Mutating a helical minibinder against a TfoX/Sxy family protein

The target is a TfoX/Sxy family DNA transformation protein from a Verrucomicrobiota bacterium, possibly a single domain of it. All structures and binding outcomes here are computational estimates, and none has been measured.

Target sequence: MGKSIESLPNIDLGLAVRLRQVGITDADALIQIGAGKAWQRLLRHGWQGGIDGLLRLEGAISGVRWTQIPFDRQQELCMEAVAYSQGVC

Starting design: NSLREELRREARRLVRLERAYDRLDRQQEREFVRAFAGASPEEEEEIIRRIERRYLERMDRLFNAIMRVMRRIGEIRRAMEAEAAAQ

Predicted starting complex, target first:
Amino acid sequence: MGKSIESLPNIDLGLAVRLRQVGITDADALIQIGAGKAWQRLLRHGWQGGIDGLLRLEGAISGVRWTQIPFDRQQELCMEAVAYSQGVC
Amino acid sequence: NSLREELRREARRLVRLERAYDRLDRQQEREFVRAFAGASPEEEEEIIRRIERRYLERMDRLFNAIMRVMRRIGEIRRAMEAEAAAQ
């Protein structure tokens, strides 16, 4: 059985509940979907999270704190988020 | 030398901002733990929205400040590399 969502870095209790609400119920499911699509699914279900939420999901998949994601990768994700939701990057 | 000094200042600023962000994140988590302890499943959505709204603006401001500092650090490091290559 895959690891629980709560065991991943960057995932707090509220975000864990949000992920389960959209059918992402363990770490393997999050890894399979990827940070970008998971974040978009959350936004479509009414989540008010910002771009930091996208970085939290990427870090959770990669096993690191979101601030430790390589800067070029952070910028890619920020640009992706802007294209989807007009976020700040 | 002045680039290295600026890099050190920006690195210290980054640490302070990350600590402030982490403090708010921990406060938010404690509120979630308390609120869910007595909640029915029907109450979860309203609890999540209320707590998320309470922290949204401050955490967003800190996140954006962190991103600006990280961007500046990247710029400084590239400038230092260009200086080294020119020598």

The 87-residue minibinder lays two helices across the target. On the first, Phe32, Val33 and Phe36 gather around the target's Leu13, while Asp22 and Asp25 form salt bridges with its Arg65 and Arg56. On the second, Ile48 rests against the target's Val17, Glu45 and Glu52 pair with its Arg18, and Phe63, Ile66 and Met70 cover the region around its Trp66. Each variant makes one mutation in the incumbent, the best design so far, and is compared with it.

1. Glu29→Gln is predicted to bind better and becomes the incumbent. On the binder's first helix, the glutamate lies against the target's Asp12, placing like charges together, and hydrogen-bonds to the backbone of its Leu13. Glutamine keeps the packing and the bond without the charge, so relief of repulsion is the likely benefit.

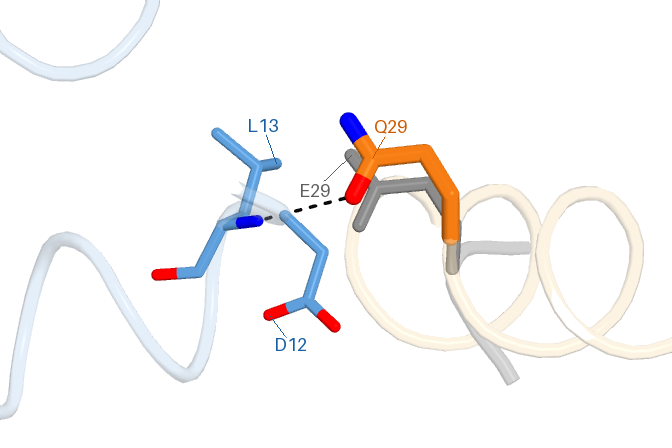
Glu29→Gln beside the target's Asp12 and Leu13, with the old side chain in gray, the new one in orange and target residues in blue. These views use one predicted model apiece and draw its polar contacts as dashes; some don't hold up in repeat predictions, and the text doesn't count them.

2. Phe36→Tyr is predicted to bind worse. The phenylalanine, further along the first helix, covers the target's Leu13 and Val17, whereas tyrosine leaves Leu13 and only grazes Val17. The added hydroxyl may keep the ring from settling on this nonpolar patch in the present design.

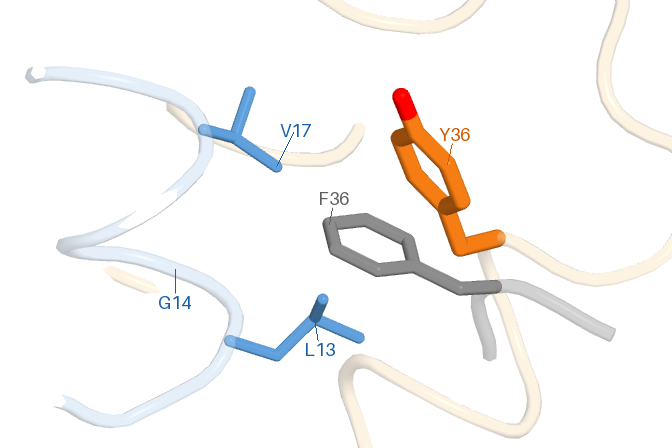
Phe36→Tyr with the target's Leu13, Gly14 and Val17.

3. With Gln29→Phe, the prediction is for worse binding. The ring still lies against the target's Asp12, but it cannot hydrogen-bond to the Leu13 backbone. Packing alone seems a poor substitute for that polar link.

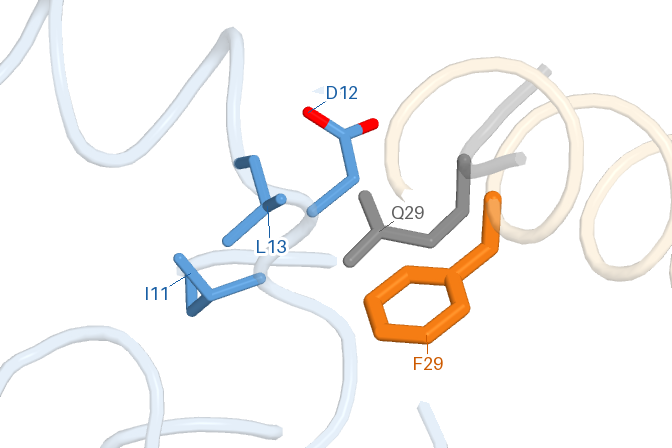
Gln29→Phe with the target's Ile11, Asp12 and Leu13.

4. Glu52→Asp also binds worse in the model. On the second helix, the shorter acid keeps the salt bridge to the target's Arg18 but loses the hydrogen bond to its Trp47. The binder's Glu45 also lets go of the target's Arg18 and Gln21, while other binder residues move against Trp47. Shortening the side chain may unsettle this whole corner.

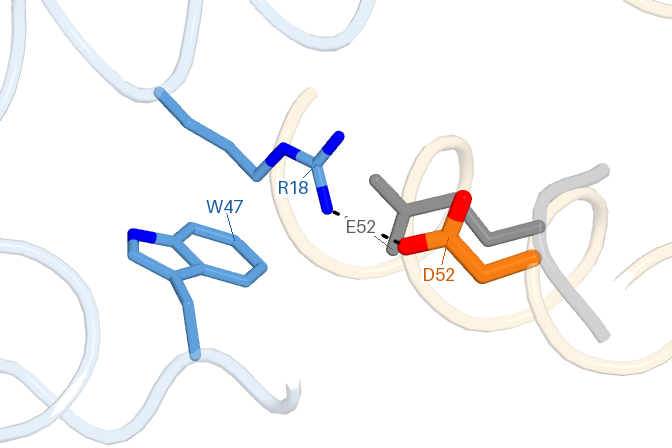
Glu52→Asp with the target's Arg18 and Trp47.

5. Gln29→Lys is expected to bind worse. A positive charge might seem a natural partner for the target's Asp12, yet the lysine only packs against it and forms no salt bridge. As with phenylalanine, the hydrogen bond to the target's Leu13 backbone disappears, which probably accounts for the decline.

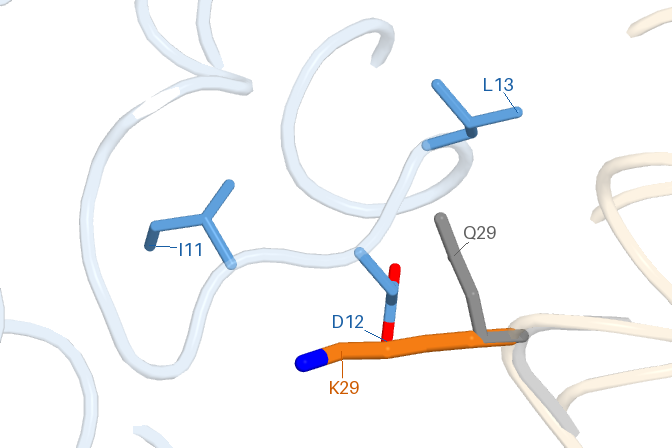
Gln29→Lys with the target's Ile11, Asp12 and Leu13.

6. Ile48→Tyr is predicted to bind far worse. The isoleucine, on the second helix, nestles against the target's Gly14, Val17 and Arg18. The variant cannot be placed reliably on the target, so its contacts are unknown, though a large ring may simply not fit here.

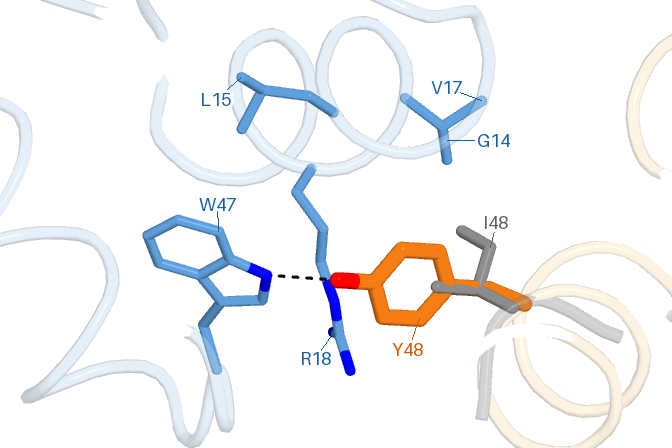
Ile48→Tyr with the target's Gly14, Leu15, Val17, Arg18 and Trp47.

7. For Gln29→His, modelled binding is worse. Histidine is polar, but it only brushes the target's Asp12 and misses the Leu13 backbone. The binder's Val33 also loses contact with that leucine. Polarity apparently helps only with the right reach and geometry.

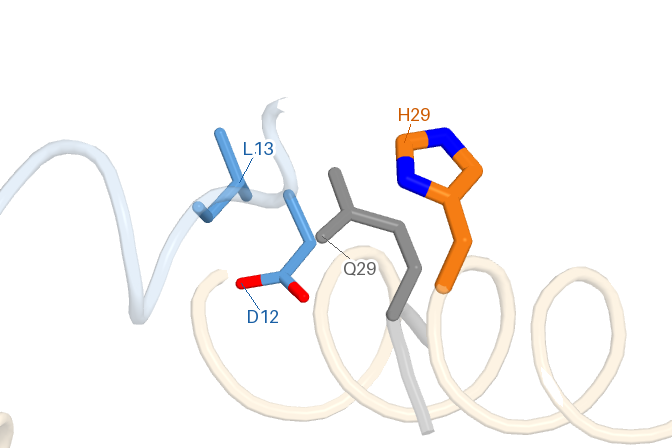
Gln29→His with the target's Asp12 and Leu13.

8. Phe36→Ser makes predicted binding far worse. The small serine keeps no lasting contact with the target, giving up the ring's cover of Leu13 and Val17. The binder's Gln29 loses its backbone hydrogen bond too, suggesting that the ring helps hold this stretch of helix in place.

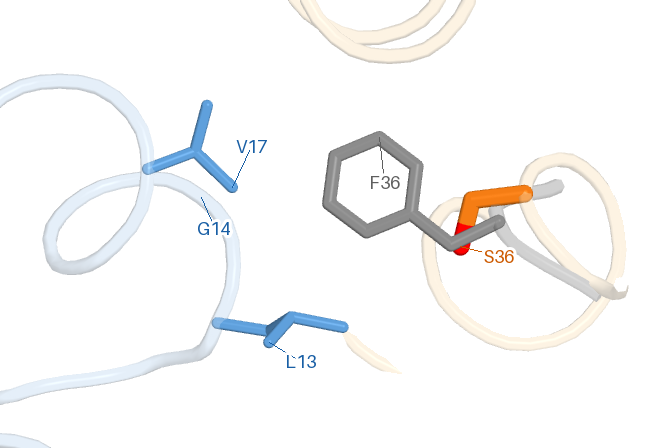
Phe36→Ser with the target's Leu13, Gly14 and Val17.

9. Met70→Leu is computed to bind worse. Methionine, late in the second helix, spans the target's Thr67 and Phe71, while leucine reaches only Phe71. Both are hydrophobic, so methionine's length and flexibility are probably what matter.

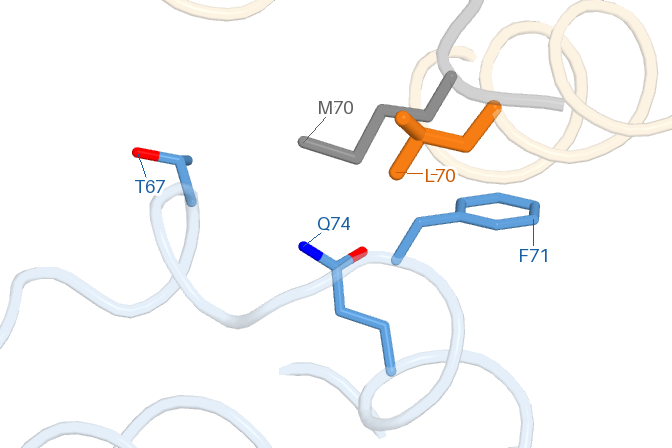
Met70→Leu with the target's Thr67, Phe71 and Gln74.

10. Ile48→Glu is predicted to bind far worse. The glutamate gains a salt bridge to the target's Arg18 but abandons its Val17, and the binder's Glu45 loses its links to the target's Arg18 and Gln21. The design seems to trade one salt bridge for another while sacrificing nonpolar packing.

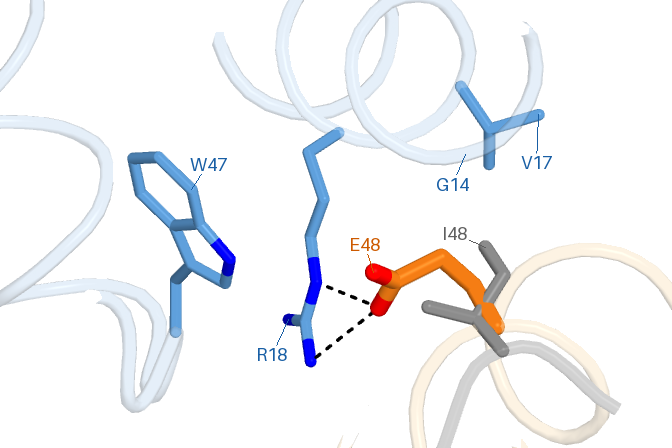
Ile48→Glu with the target's Gly14, Val17, Arg18 and Trp47.

11. Phe32→Tyr binds better in the prediction and joins Gln29 in the new incumbent. Both rings lie over the target's Asp12, Leu13 and Gly14, and the hydroxyl makes no evident hydrogen bond. The contacts do not explain the gain.

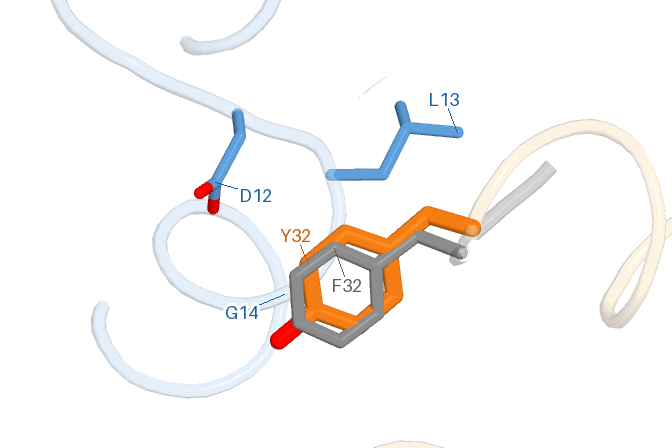
Phe32→Tyr with the target's Asp12, Leu13 and Gly14.

12. Glu52→Gln leaves predicted binding about the same, and the incumbent stays. Glutamine gives up the salt bridge to the target's Arg18 and the hydrogen bond to its Trp47, which it now only skims. Those interactions therefore look dispensable. The earlier penalty for aspartate may owe more to the rearrangement around it than to the lost bond.

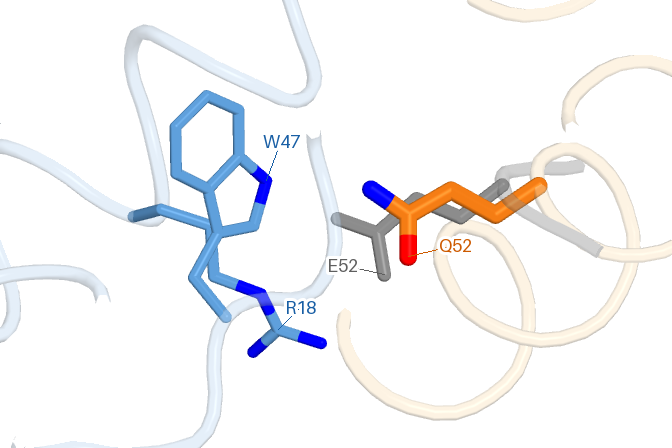
Glu52→Gln with the target's Arg18 and Trp47.

13. Phe36→Tyr, now alongside Tyr32, is predicted to bind about as well as the incumbent and is not kept. This time the tyrosine stays on both Leu13 and Val17 of the target, which plausibly explains why it escapes the penalty seen in variant 2. A mutation's effect can depend on its neighbors.

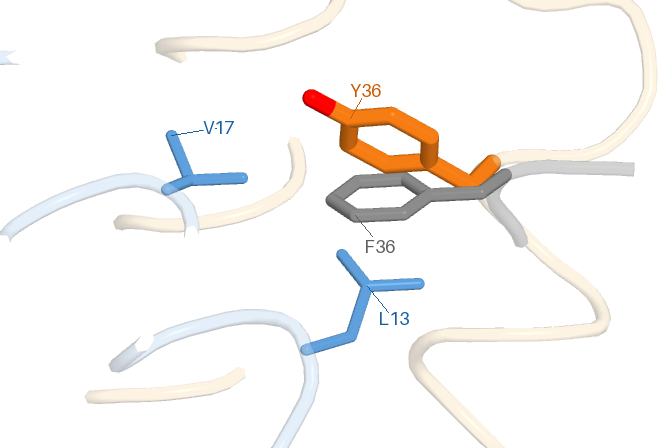
Phe36→Tyr with the target's Leu13 and Val17.

14. With Phe63→His, computed binding is far worse. Phenylalanine reaches from the second helix to the target's Ile51, Asp52, Leu55 and Trp66. Histidine keeps the others but loses Ile51, and its smaller, polar ring is probably ill suited to these mostly hydrophobic surroundings.

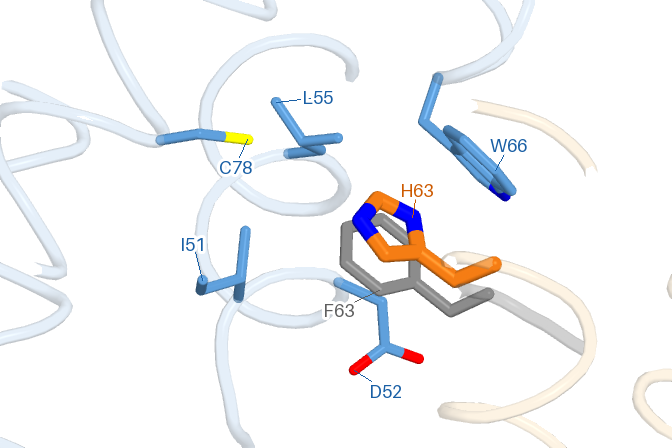
Phe63→His with the target's Ile51, Asp52, Leu55, Trp66 and Cys78.

15. Tyr32→Asn is expected to bind far worse. Asparagine loses the target's Asp12 and makes only glancing contact with its Leu13 and Gly14. Glycine has no side chain, so it leaves a flat surface that a broad ring can presumably cover and a short amide cannot.

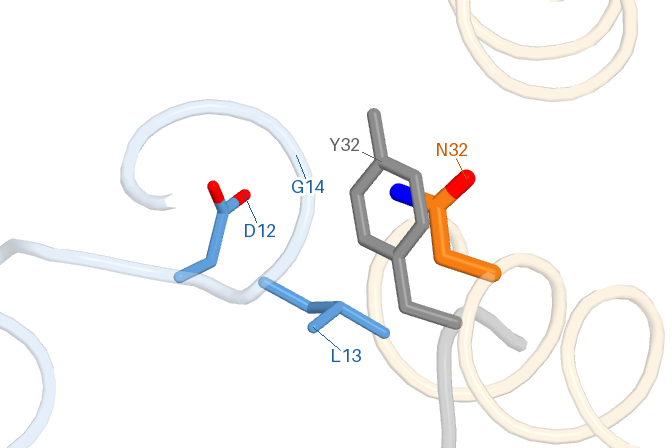
Tyr32→Asn with the target's Asp12, Leu13 and Gly14.

16. Gln29→Glu, which restores the starting residue, is predicted to bind worse. The hydrogen bond to the target's Leu13 backbone survives, but a negative charge again sits beside its Asp12. This supports the reading of variant 1: the bond is more useful when it comes without repulsion.

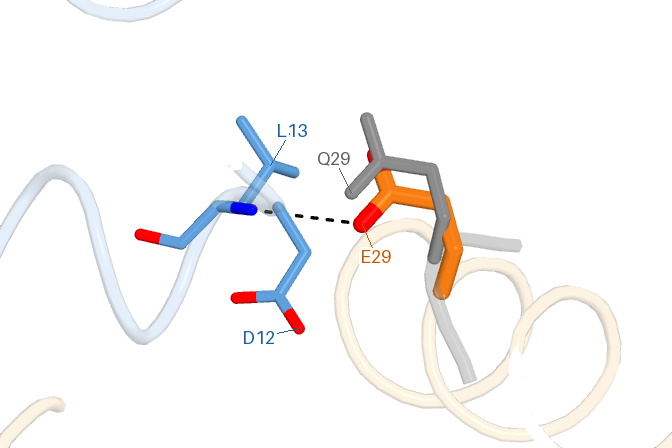
Gln29→Glu with the target's Asp12 and Leu13.

17. Phe63→Pro yields worse predicted binding. Proline touches the target's Asp52 and Trp66 but no longer reaches its Ile51 or Leu55, and it may also strain the binder's helix. The contacts do not show why histidine fares worse still, though burying a polar ring could be the greater cost.

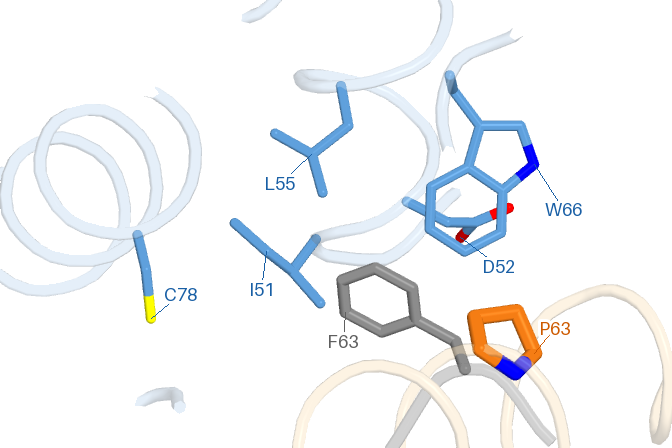
Phe63→Pro with the target's Ile51, Asp52, Leu55, Trp66 and Cys78.

18. Met67→Trp is predicted to bind better and is carried forward. The methionine, on the second helix, only loosely touches the target's Leu55, Trp66, Gln74, Gln75 and Cys78. Tryptophan packs against Phe71, Gln74, Gln75 and Cys78 and hydrogen-bonds to Gln74. Filling this space appears to outweigh the loss of a hydrogen bond between the binder's Tyr21 and the target's Asp52.

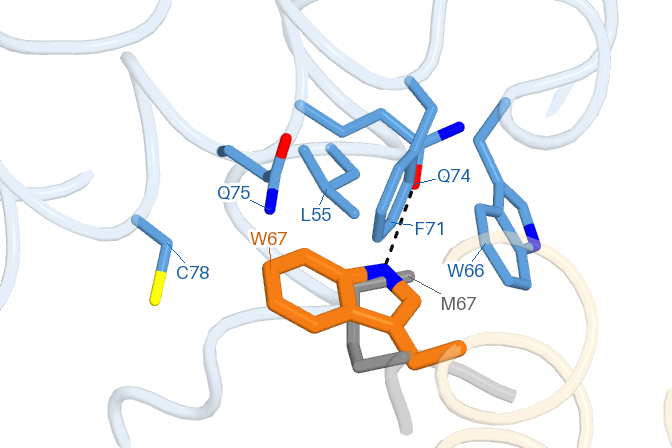
Met67→Trp with the target's Leu55, Trp66, Phe71, Gln74, Gln75 and Cys78.

19. Glu43→Gln makes essentially no difference to predicted binding, so the incumbent stands. Neither side chain at this second-helix position stays in touch with the target, which likely leaves the change in charge little to act on.

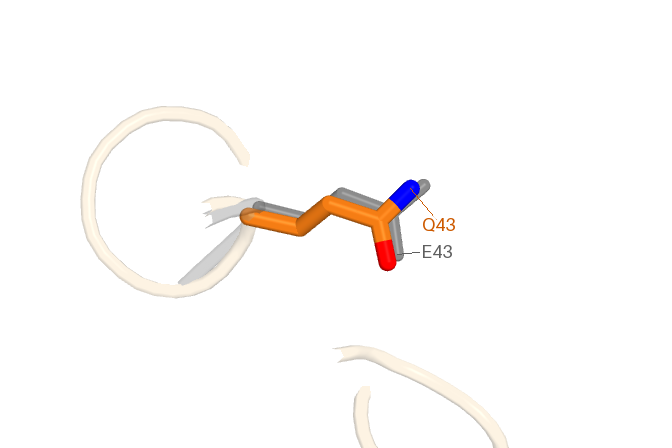
Glu43→Gln, with no target residue close enough to be drawn.

The best design overall is variant 18, carrying Glu29→Gln/Phe32→Tyr/Met67→Trp. It is predicted to bind far better than the starting design, and its interface is modelled with confidence.

Final design: NSLREELRREARRLVRLERAYDRLDRQQQREYVRAFAGASPEEEEEIIRRIERRYLERMDRLFNAIWRVMRRIGEIRRAMEAEAAAQ

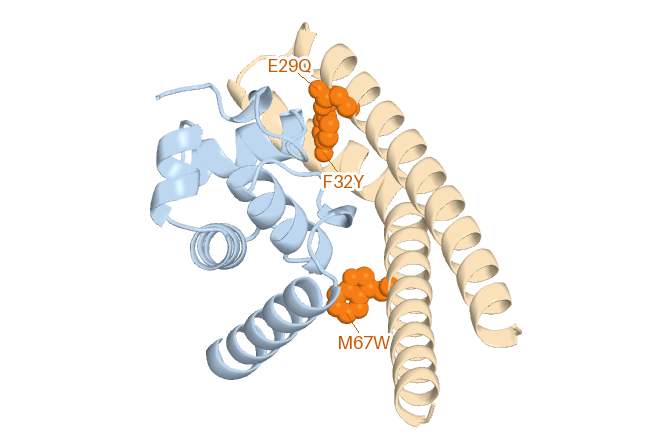
The whole final complex, with the target in pale blue, the binder in pale orange and the side chains that differ from the start as orange spheres.

For this target, the predictions favor close nonpolar packing in two regions. Over the target's Leu13, Gly14 and Val17, they favor aromatic rings at binder positions 32 and 36, with tyrosine preferred at 32, and a compact isoleucine at 48. Around the target's Leu55, Trp66 and Phe71, they favor phenylalanine at 63, a space-filling tryptophan at 67 and the long reach of methionine at 70. Binder position 29 is best served by glutamine, which bonds to the target's Leu13 backbone without repelling its Asp12. Charge seems optional at binder positions 43 and 52, while the salt bridges from Asp22 and Asp25 persist but were never varied.

The predictions weigh against small polar residues at binder positions 32 and 36, a bulky ring or an acid at 48, a shortened acid at 52, and histidine or proline at 63. At 29, they disfavor both a negative charge and side chains that miss the target's backbone.